Designing an antibody Fv against the DNA-binding protein G5P

The target is G5P from Salmonella phage IKe: MLTVEIHDSQVSVKERSGVSQKSGKPYTIREQEAYIDLGGVYPALFNFNLEDGQQPYPAGKYRLHPASFKINNFGQVAVGRVLLESVK

The starting Fv is: VH: QVQLVQSGAEVKKPGASVKVSCKASGYDIDDYSLHWVRQAPGQGLEWMGRIIPFIGTTKYAPRLQDRVTMTRDTSTSTVYMELSSLRSEDTAVYYCARKWLYYLDYWGQGTTVTVSS VL: DVVMTQSPLSLPVTLGQPASISCKSSQSLLNSDGINLLNWFQQRPGQSPRRLIYWASNRDSGVPDRFSGSGSGTDFTLKISRVEAEDVGVYYCMQNIQWPLTFGQGTRLEIK

Structure prediction before any mutation:
């Protein structure tokens, strides 16, 4: 599972900007929207960050690459930066 | 290229069990859930349940959950559906179908199970 | 369980004329993302079902544009703008907003 679909309507980059309350520095977040299959009745809508200069993923079928996951400070599996690889 | 090929027709007596296989090719079965849907003669479609082959977890229709078992063998890319304590009303064509996100996109050819005394 | 009710159950149509099939659900199929979780399937005589429409109105790849779906919430419609001989079969709606997945009773389309 952990399969992801990007529809034709989801191939654009959503950008938002602001000033960090922690650092006081400006930031830009580049996101893409997709649907993920978590084993429920229907997939969940979610957003994930893109790297600076990264093109949005084209419409298609994907799975989460294992490098998307990290271990947090409590020793728990957590999602880091979402990385997708194509499936048939 | 994606194909789901099911085992052949079965004739059973009431009280027996039947095990239908569904062999997948053209894709990795660990990427998709596999669903079973049946159709009694001249009637509509009834969802029986699904298995997530990667981890082997199942969800069954409440009407059938006491009698249905779904298993997989990932080494042969095959999913199985077993229905026990057969009754005449279990006479049907049994389909396996692959689910991608919102929809069942590929269906097997169907397996006819006839339950008669 | 979500009950899916189709009408008509039998639909004789003259070749080349339009056809319209209704599907009503016992509860809303609209999820929190604004998606209607309603599917349409076609089953030609002697064949397995095939998907036609997902999300109430999105045609599957390879489905002719004479097929269209519409509706929202509890009321949905499948339309065929010009019926062809190959369209003979039974049409089913299915909801996937909650377990168990449930189908309508089917609408048998025939050429009269």
């Amino acid at each position: 599972m952990l399969t992801v679909e990007i529809h034709d309507s989801q191939v654009s980059v959503k950008e938002r900007s602001g000033v960090s309350q922690k650092s006081g520095k400006p930031y830009t977040i580049r996101e893409q929207e997709a649907y993920i299959d978590l084993g429920g009745v229907y997939p969940a809508l979610f957003n994930f960050n893109l790297e600076d200069g990264q093109q949005p993923y084209p419409a298609g079928k994907y799975r989460l690459h294992p490098a998307s996951f990290k271990i947090n400070n409590f020793g728990q599996v957590a999602v880091g930066r979402v990385l997708l690889e194509s499936v048939k | 290229q994606v194909q789901l090929v099911q085992s052949g027709a079965e004739v059973k007596k009431p009280g027996a069990s039947v095990k239908v296989s569904c062999k997948a090719s053209g894709y990795d079965i660990d990427d998709y859930s596999l669903h079973w849907v049946r159709q009694a003669p001249g009637q509509g479609l009834e969802w029986m349940g699904r298995i997530i082959p990667f981890i082997g977890t199942t969800k069954y229709a409440p009407r059938l959950q006491d009698r249905v078992t779904m298993t997989r063998d990932t080494s042969t890319s095959t999913v199985y559906m077993e229905l026990s304590s057969l009754r005449s009303e279990d006479t049907a064509v049994y389909y396996c179908a692959r689910k991608w996100l919102y929809y069942l996109d590929y269906w097997g050819q169907g397996t006819t199970v006839t339950v008669s005394s | 369980d979500v009950v899916m009710t189709q009408s008509p159950l039998s639909l004789p149509v003259t070749l080349g004329q339009p056809a319209s099939i209704s599907c009503k659900s016992s509860q809303s199929l609209l999820n929190s993302d604004g998606i209607n979780l309603l599917n349409w399937f076609q089953q030609r005589p002697g064949q397995s079902p095939r998907r036609l429409i997902y999300w109430a109105s999105n045609r599957d790849s390879g489905v002719p544009d004479r097929f269209s779906g519409s509706g929202s919430g509890t009321d949905f419609t499948l339309k065929i703008s010009r019926v062809e001989a190959e369209d003979v079969g039974v049409y089913y709606c299915m909801q996937n907003i909650q377990w168990p997945l449930t189908f309508g009773q089917g609408t048998r389309l025939e050429i009269k």

The site combines the target's strands around Thr3–Glu5, Tyr35–Asp37 and Lys61–Arg63 with its Gly39–Pro43 loop and both chain ends. CDR-H3 sits centrally, CDR-H1 reaches the termini, and the light chain covers target Val41 and Tyr42. Numbering is sequential along each chain.

All structures and outcomes here are computed predictions, and real binding may differ. Each round makes replacements in the reference, meaning the best design so far.

1. The replacements are heavy-chain Asp28Leu and Tyr103His, whose original residues graze target Arg63 and Glu5 respectively, and light-chain Trp99Ile, where tryptophan rests against target Gly40 and Val41. The predicted effect is unfavorable for binding, so the start remains the reference. No reliable complex emerges, though losing the broad indole surface may contribute.

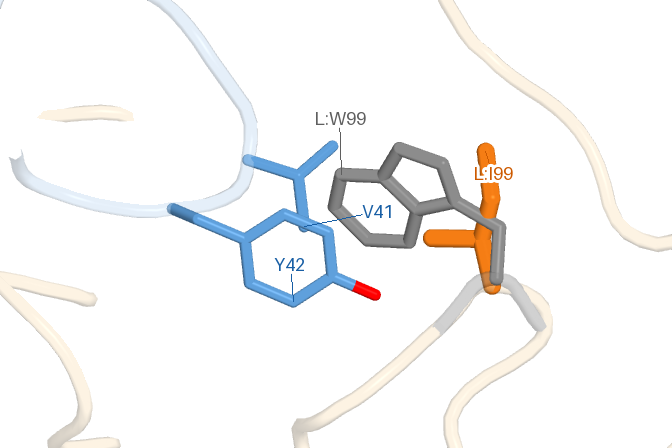
Light-chain Trp99Ile near target Val41 and Tyr42, overlaid on the new pose, with the old side chain gray, the new orange and the target blue. Here and below, any dashes link polar atoms that lie close in one sampled model; the text follows the consensus of the predictions, so the two can differ.

2. Heavy-chain Leu101Met changes a residue lying against target Glu5, Asp37 and Pro43. Alongside come heavy-chain Tyr103Ser, where tyrosine brushes target Glu5, and light-chain Asp60Ala, outside the contacts. There is reason to expect stronger binding, and this becomes the reference. Methionine keeps leucine's partners and adds target Thr3 and Val4, while neither other new residue makes lasting contact. Its longer, flexible side chain plausibly fits the strand better, but its contribution is not isolated.

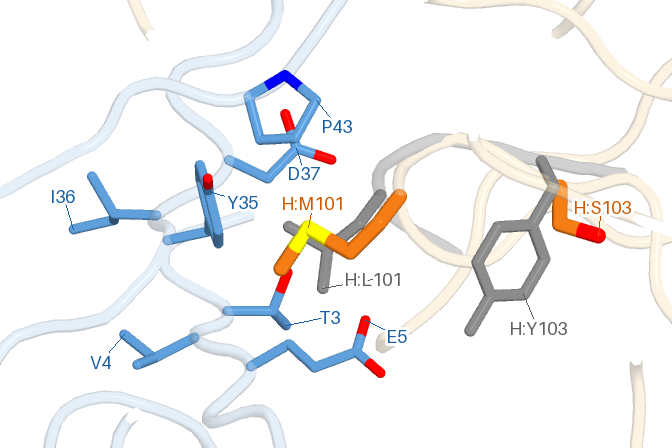
Heavy-chain Leu101Met and Tyr103Ser with target Thr3–Glu5, Tyr35–Asp37 and Pro43.

3. Light-chain Leu37Glu alters a contact with target Tyr42, while heavy-chain Ile52Leu and light-chain Leu30Val involve no stable contacts. What this does, basically, is sharply reduce predicted binding, and the reference stands. The Fv cannot be placed with confidence, leaving the cause unclear.

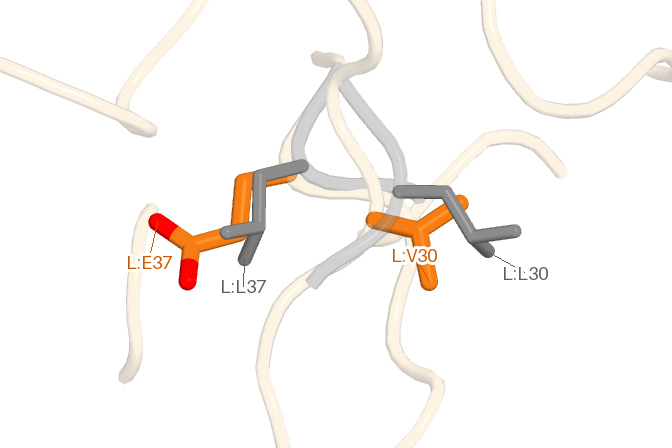
Light-chain Leu37Glu and Leu30Val, with the old binder overlaid on the new pose.

4. Light-chain Leu30Val and Leu37Glu, the latter at target Tyr42, now accompany heavy-chain Leu104Phe, a noncontacting CDR-H3 position. Should the binder carry these, its predicted affinity rises greatly, so all three are kept. Glutamate still leans on target Tyr42, and heavy-chain Tyr32 gains a hydrogen bond to target Lys61. Phenylalanine makes no lasting target contact but might brace CDR-H3. Given round 3, the light-chain pair's value appears to depend on context.

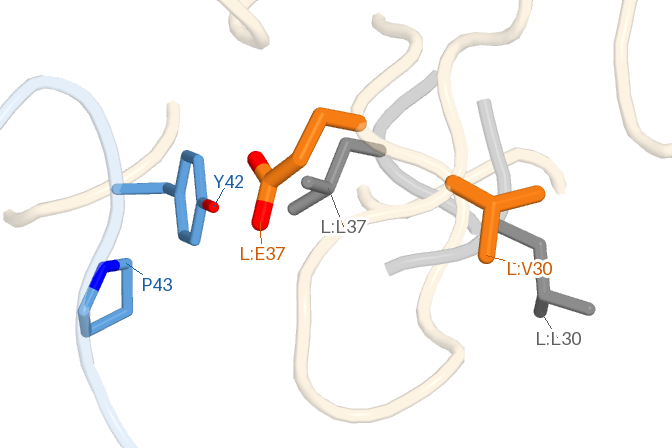
Light-chain Leu37Glu and Leu30Val with target Tyr42 and Pro43.

5. Heavy-chain Met101Leu and Phe104Leu restore two leucines, and light-chain Glu37Val changes a partner of target Tyr42. The phenylalanine has no target partner, whereas the methionine now spans target Thr3–Glu5, Tyr35–Asp37 and Pro43. The computed effect is strongly unfavorable, and the set is dropped. No dependable pose results, perhaps because CDR-H3 loses both reach and support.

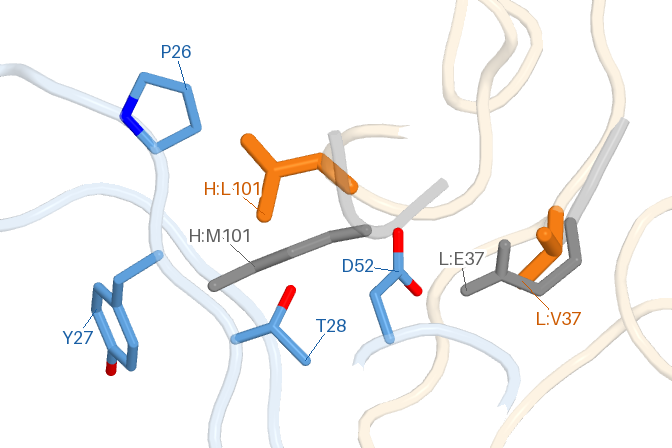
Heavy-chain Met101Leu and light-chain Glu37Val, overlaid near target Pro26–Thr28 and Asp52.

6. Heavy-chain Met101Leu, at that same central contact, joins light-chain Asp33Glu and Glu37Pro. The aspartate hydrogen-bonds to target Leu45's backbone, and the glutamate touches target Tyr42. Expect much weaker binding, so the reference stays. The modelled placement is uncertain, but proline could distort CDR-L1, and a longer acid could misalign the hydrogen bond.

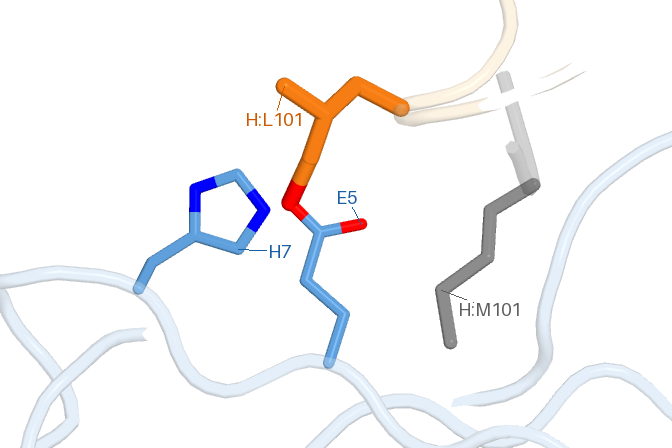
Heavy-chain Met101Leu, overlaid near target Glu5 and His7.

7. Heavy-chain Lys99Met and light-chain Asn96Tyr change two residues that hydrogen-bond to target Val41's backbone, and light-chain Asp33Leu changes the partner of target Leu45. Basically, this cuts predicted binding severely, and nothing is kept. There is no trustworthy complex to inspect, but methionine and leucine side chains cannot supply those bonds, a likely cost.

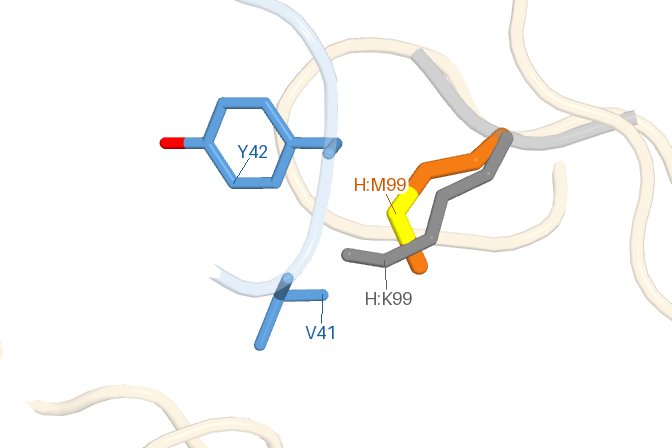
Heavy-chain Lys99Met, overlaid near target Val41 and Tyr42.

8. Heavy-chain Ile29Phe, Ile52Leu and Thr57Glu change CDR-H1 and CDR-H2 residues without persistent target contacts. With these, predicted affinity rises slightly, giving a new reference. The new side chains also stay off the target, but heavy-chain Asp28 now engages target Lys88, including a backbone hydrogen bond, and heavy-chain Asp31 reaches target Thr3. That suggests a small adjustment of CDR-H1.

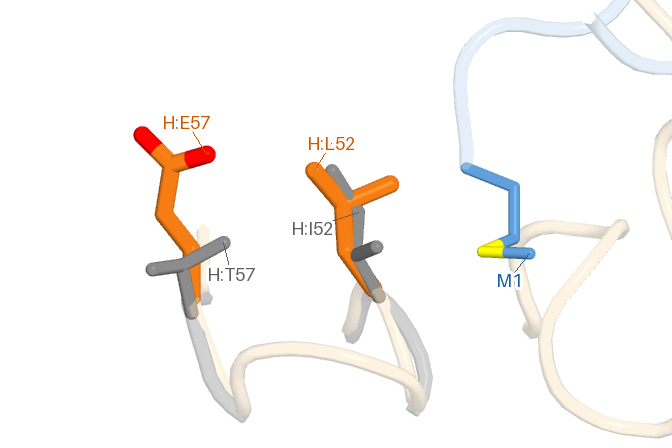
Heavy-chain Ile52Leu and Thr57Glu with target Met1.

9. This round combines heavy-chain Asp30Leu, where aspartate skims target Met1, noncontacting heavy-chain Glu57Asp, and light-chain Glu37Ile at target Tyr42. The modelled effect on binding is very unfavorable, so the reference holds. Isoleucine hardly reaches target Tyr42, the other new residues lack partners, and heavy-chain Tyr32 loses its hydrogen bond to target Lys61. Both flanks of the interface seem to loosen.

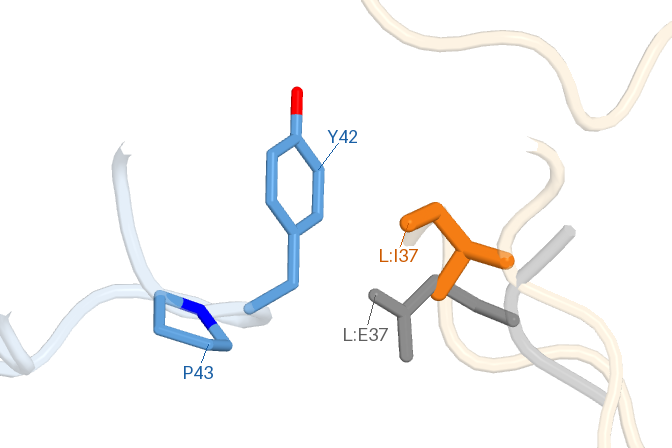
Light-chain Glu37Ile with target Tyr42 and Pro43.

10. Heavy-chain Phe54Ile and light-chain Glu37Phe and Asn96Leu alter contacts with target Met1, Tyr42 and the Val41 backbone respectively. There is reason to expect weaker binding, and none is carried forward. All three still touch their partners, but leucine offers only packing where asparagine makes a hydrogen bond. Heavy-chain Asp28 also releases target Lys88, and either loss could matter.

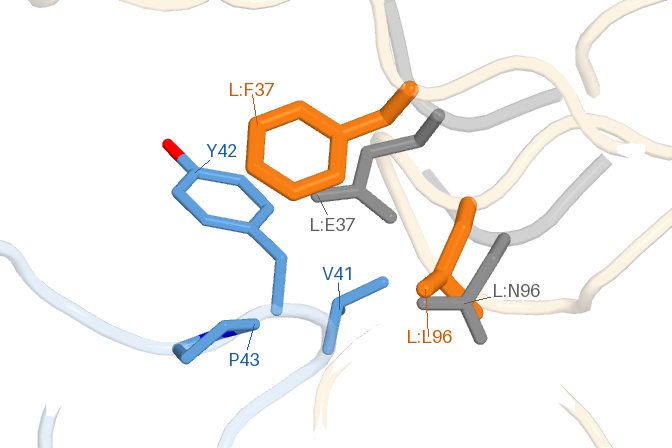
Light-chain Glu37Phe and Asn96Leu with target Val41–Pro43.

11. Heavy-chain Tyr27Ile, Tyr32Glu and Tyr102Lys replace three tyrosines. The first grazes target Lys88, the second hydrogen-bonds to target Lys61 and the Lys88 backbone, and the third bonds to target Glu5 while covering Pro43. What this does is greatly reduce predicted binding, leaving the reference unchanged. No convincing pose appears, possibly because the charged replacements cannot reproduce tyrosine's combination of ring packing and hydrogen bonding.

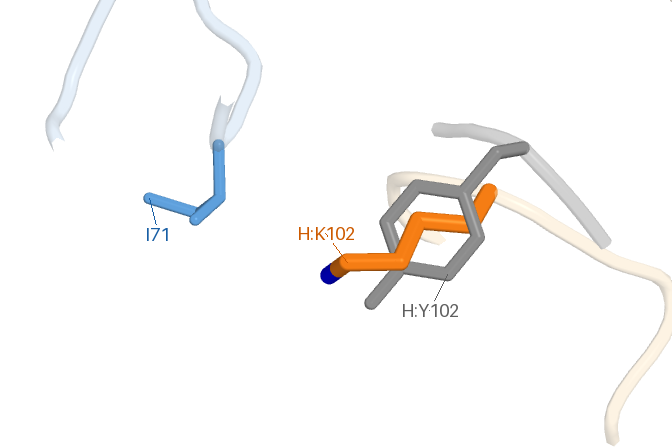
Heavy-chain Tyr102Lys, overlaid near target Ile71.

12. Heavy-chain Met101Leu changes the central strand contact, together with light-chain Val30Leu, off the interface, and Glu37Val, at target Tyr42. Should the binder carry these, its computed affinity falls steeply, so they are discarded. The Fv docks differently, with heavy-chain Leu101 against target Pro26 and Tyr27 and light-chain Val37 disengaged. The original site presumably fits less well.

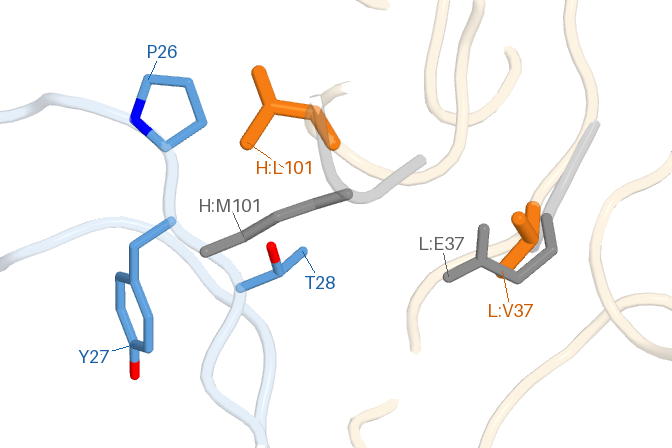
Heavy-chain Met101Leu and light-chain Glu37Val, overlaid near target Pro26–Thr28.

13. Heavy-chain Met101Leu, at the center, comes with heavy-chain Asp30Leu, on the fringe of target Met1, and noncontacting heavy-chain Glu57Ile. The predicted effect is heavily unfavorable, and the reference is retained. Without a credible pose, contacts cannot explain it. Still, the recurring return to leucine, here without light-chain changes, suggests the methionine matters.

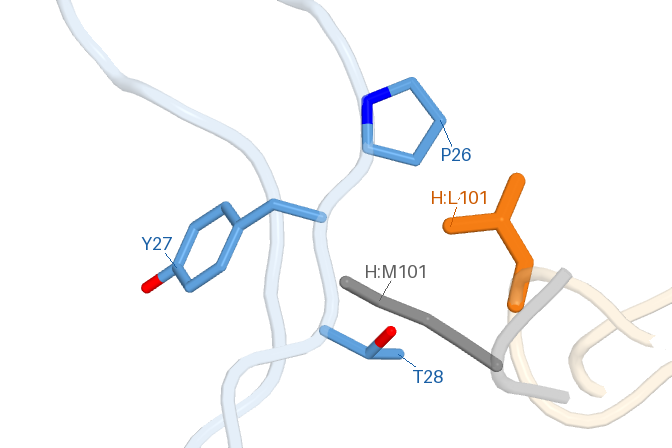
Heavy-chain Met101Leu, overlaid near target Pro26–Thr28.

14. Heavy-chain Met101Phe puts a ring at the central contact, while light-chain Asn31His and Asp33Lys change partners of target Tyr42 and Leu45. Binding is expected to be far weaker, so the reference stays. Phenylalanine and histidine retain their predecessors' partners, but lysine loses the backbone bond to target Leu45. CDR-H1 also loses hydrogen bonds to target Lys61 and Lys88, so preserved packing is apparently insufficient.

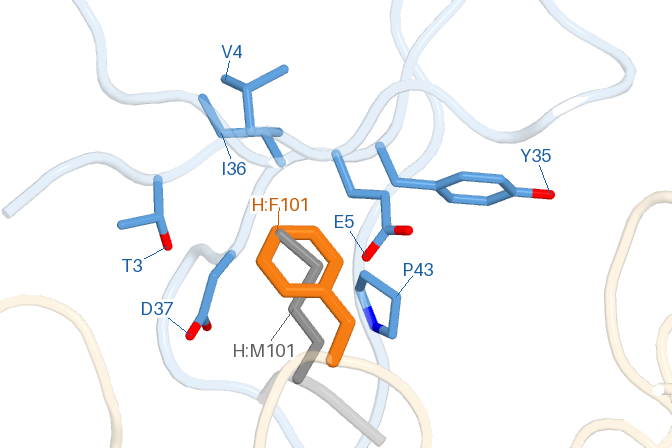
Heavy-chain Met101Phe with target Thr3–Glu5, Tyr35–Asp37 and Pro43.

15. Light-chain Asp33Ile and Asn96Ile replace partners of the target Leu45 and Val41 backbones, and light-chain Trp55Ile replaces a ring against target His7 and Tyr35. Basically, predicted binding drops a long way, and the set is rejected. Both hydrogen bonds vanish and light-chain Ile55 makes no lasting contact, probably because isoleucine offers neither polar groups nor tryptophan's reach.

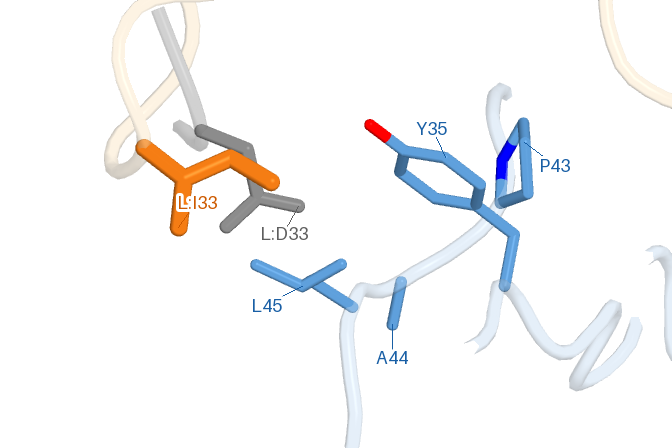
Light-chain Asp33Ile with target Tyr35 and Pro43–Leu45.

The best design overall comes from round 8: VH: QVQLVQSGAEVKKPGASVKVSCKASGYDFDDYSLHWVRQAPGQGLEWMGRILPFIGETKYAPRLQDRVTMTRDTSTSTVYMELSSLRSEDTAVYYCARKWMYSFDYWGQGTTVTVSS VL: DVVMTQSPLSLPVTLGQPASISCKSSQSLVNSDGINELNWFQQRPGQSPRRLIYWASNRASGVPDRFSGSGSGTDFTLKISRVEAEDVGVYYCMQNIQWPLTFGQGTRLEIK

It carries heavy-chain Ile29Phe, Ile52Leu, Thr57Glu, Leu101Met, Tyr103Ser and Leu104Phe, plus light-chain Leu30Val, Leu37Glu and Asp60Ala. Its predicted binding is far better than the start's, with moderate confidence in the interface.

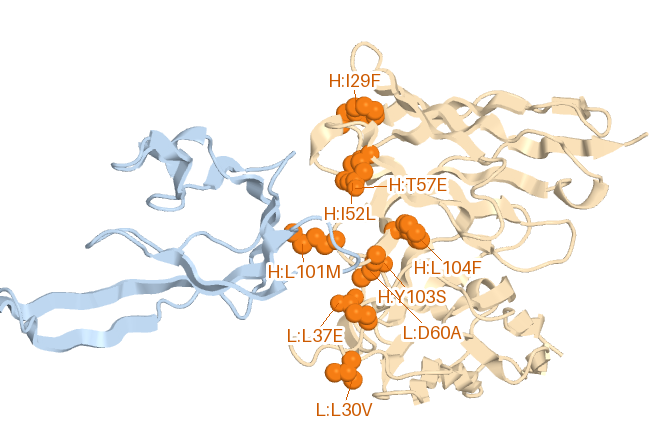
The final complex, with the target pale blue, the binder pale orange and changed side chains as orange spheres.

For this target, the predictions favor a flexible hydrophobic methionine at heavy-chain 101, flanked by heavy-chain Trp100 and Tyr102, aromatics that hydrogen-bond to target Glu5. Heavy-chain Phe104 may support this loop indirectly. Around target Lys61, Arg63 and Lys88, they favor heavy-chain Tyr32 and the acids at heavy-chain 28, 31 and 105.

They also favor polar partners for exposed target backbone: heavy-chain Lys99 and light-chain Asn96 for Val41, and light-chain Asp33 for Leu45. Light-chain Trp55 suits target His7 and Tyr35, and light-chain Glu37 suits target Tyr42 in this background. Since replacements always come in groups, these preferences are inferences. The main things to avoid appear to be trading hydrogen-bonding side chains for hydrophobic ones, removing well-packed aromatics, and returning heavy-chain 101 to leucine.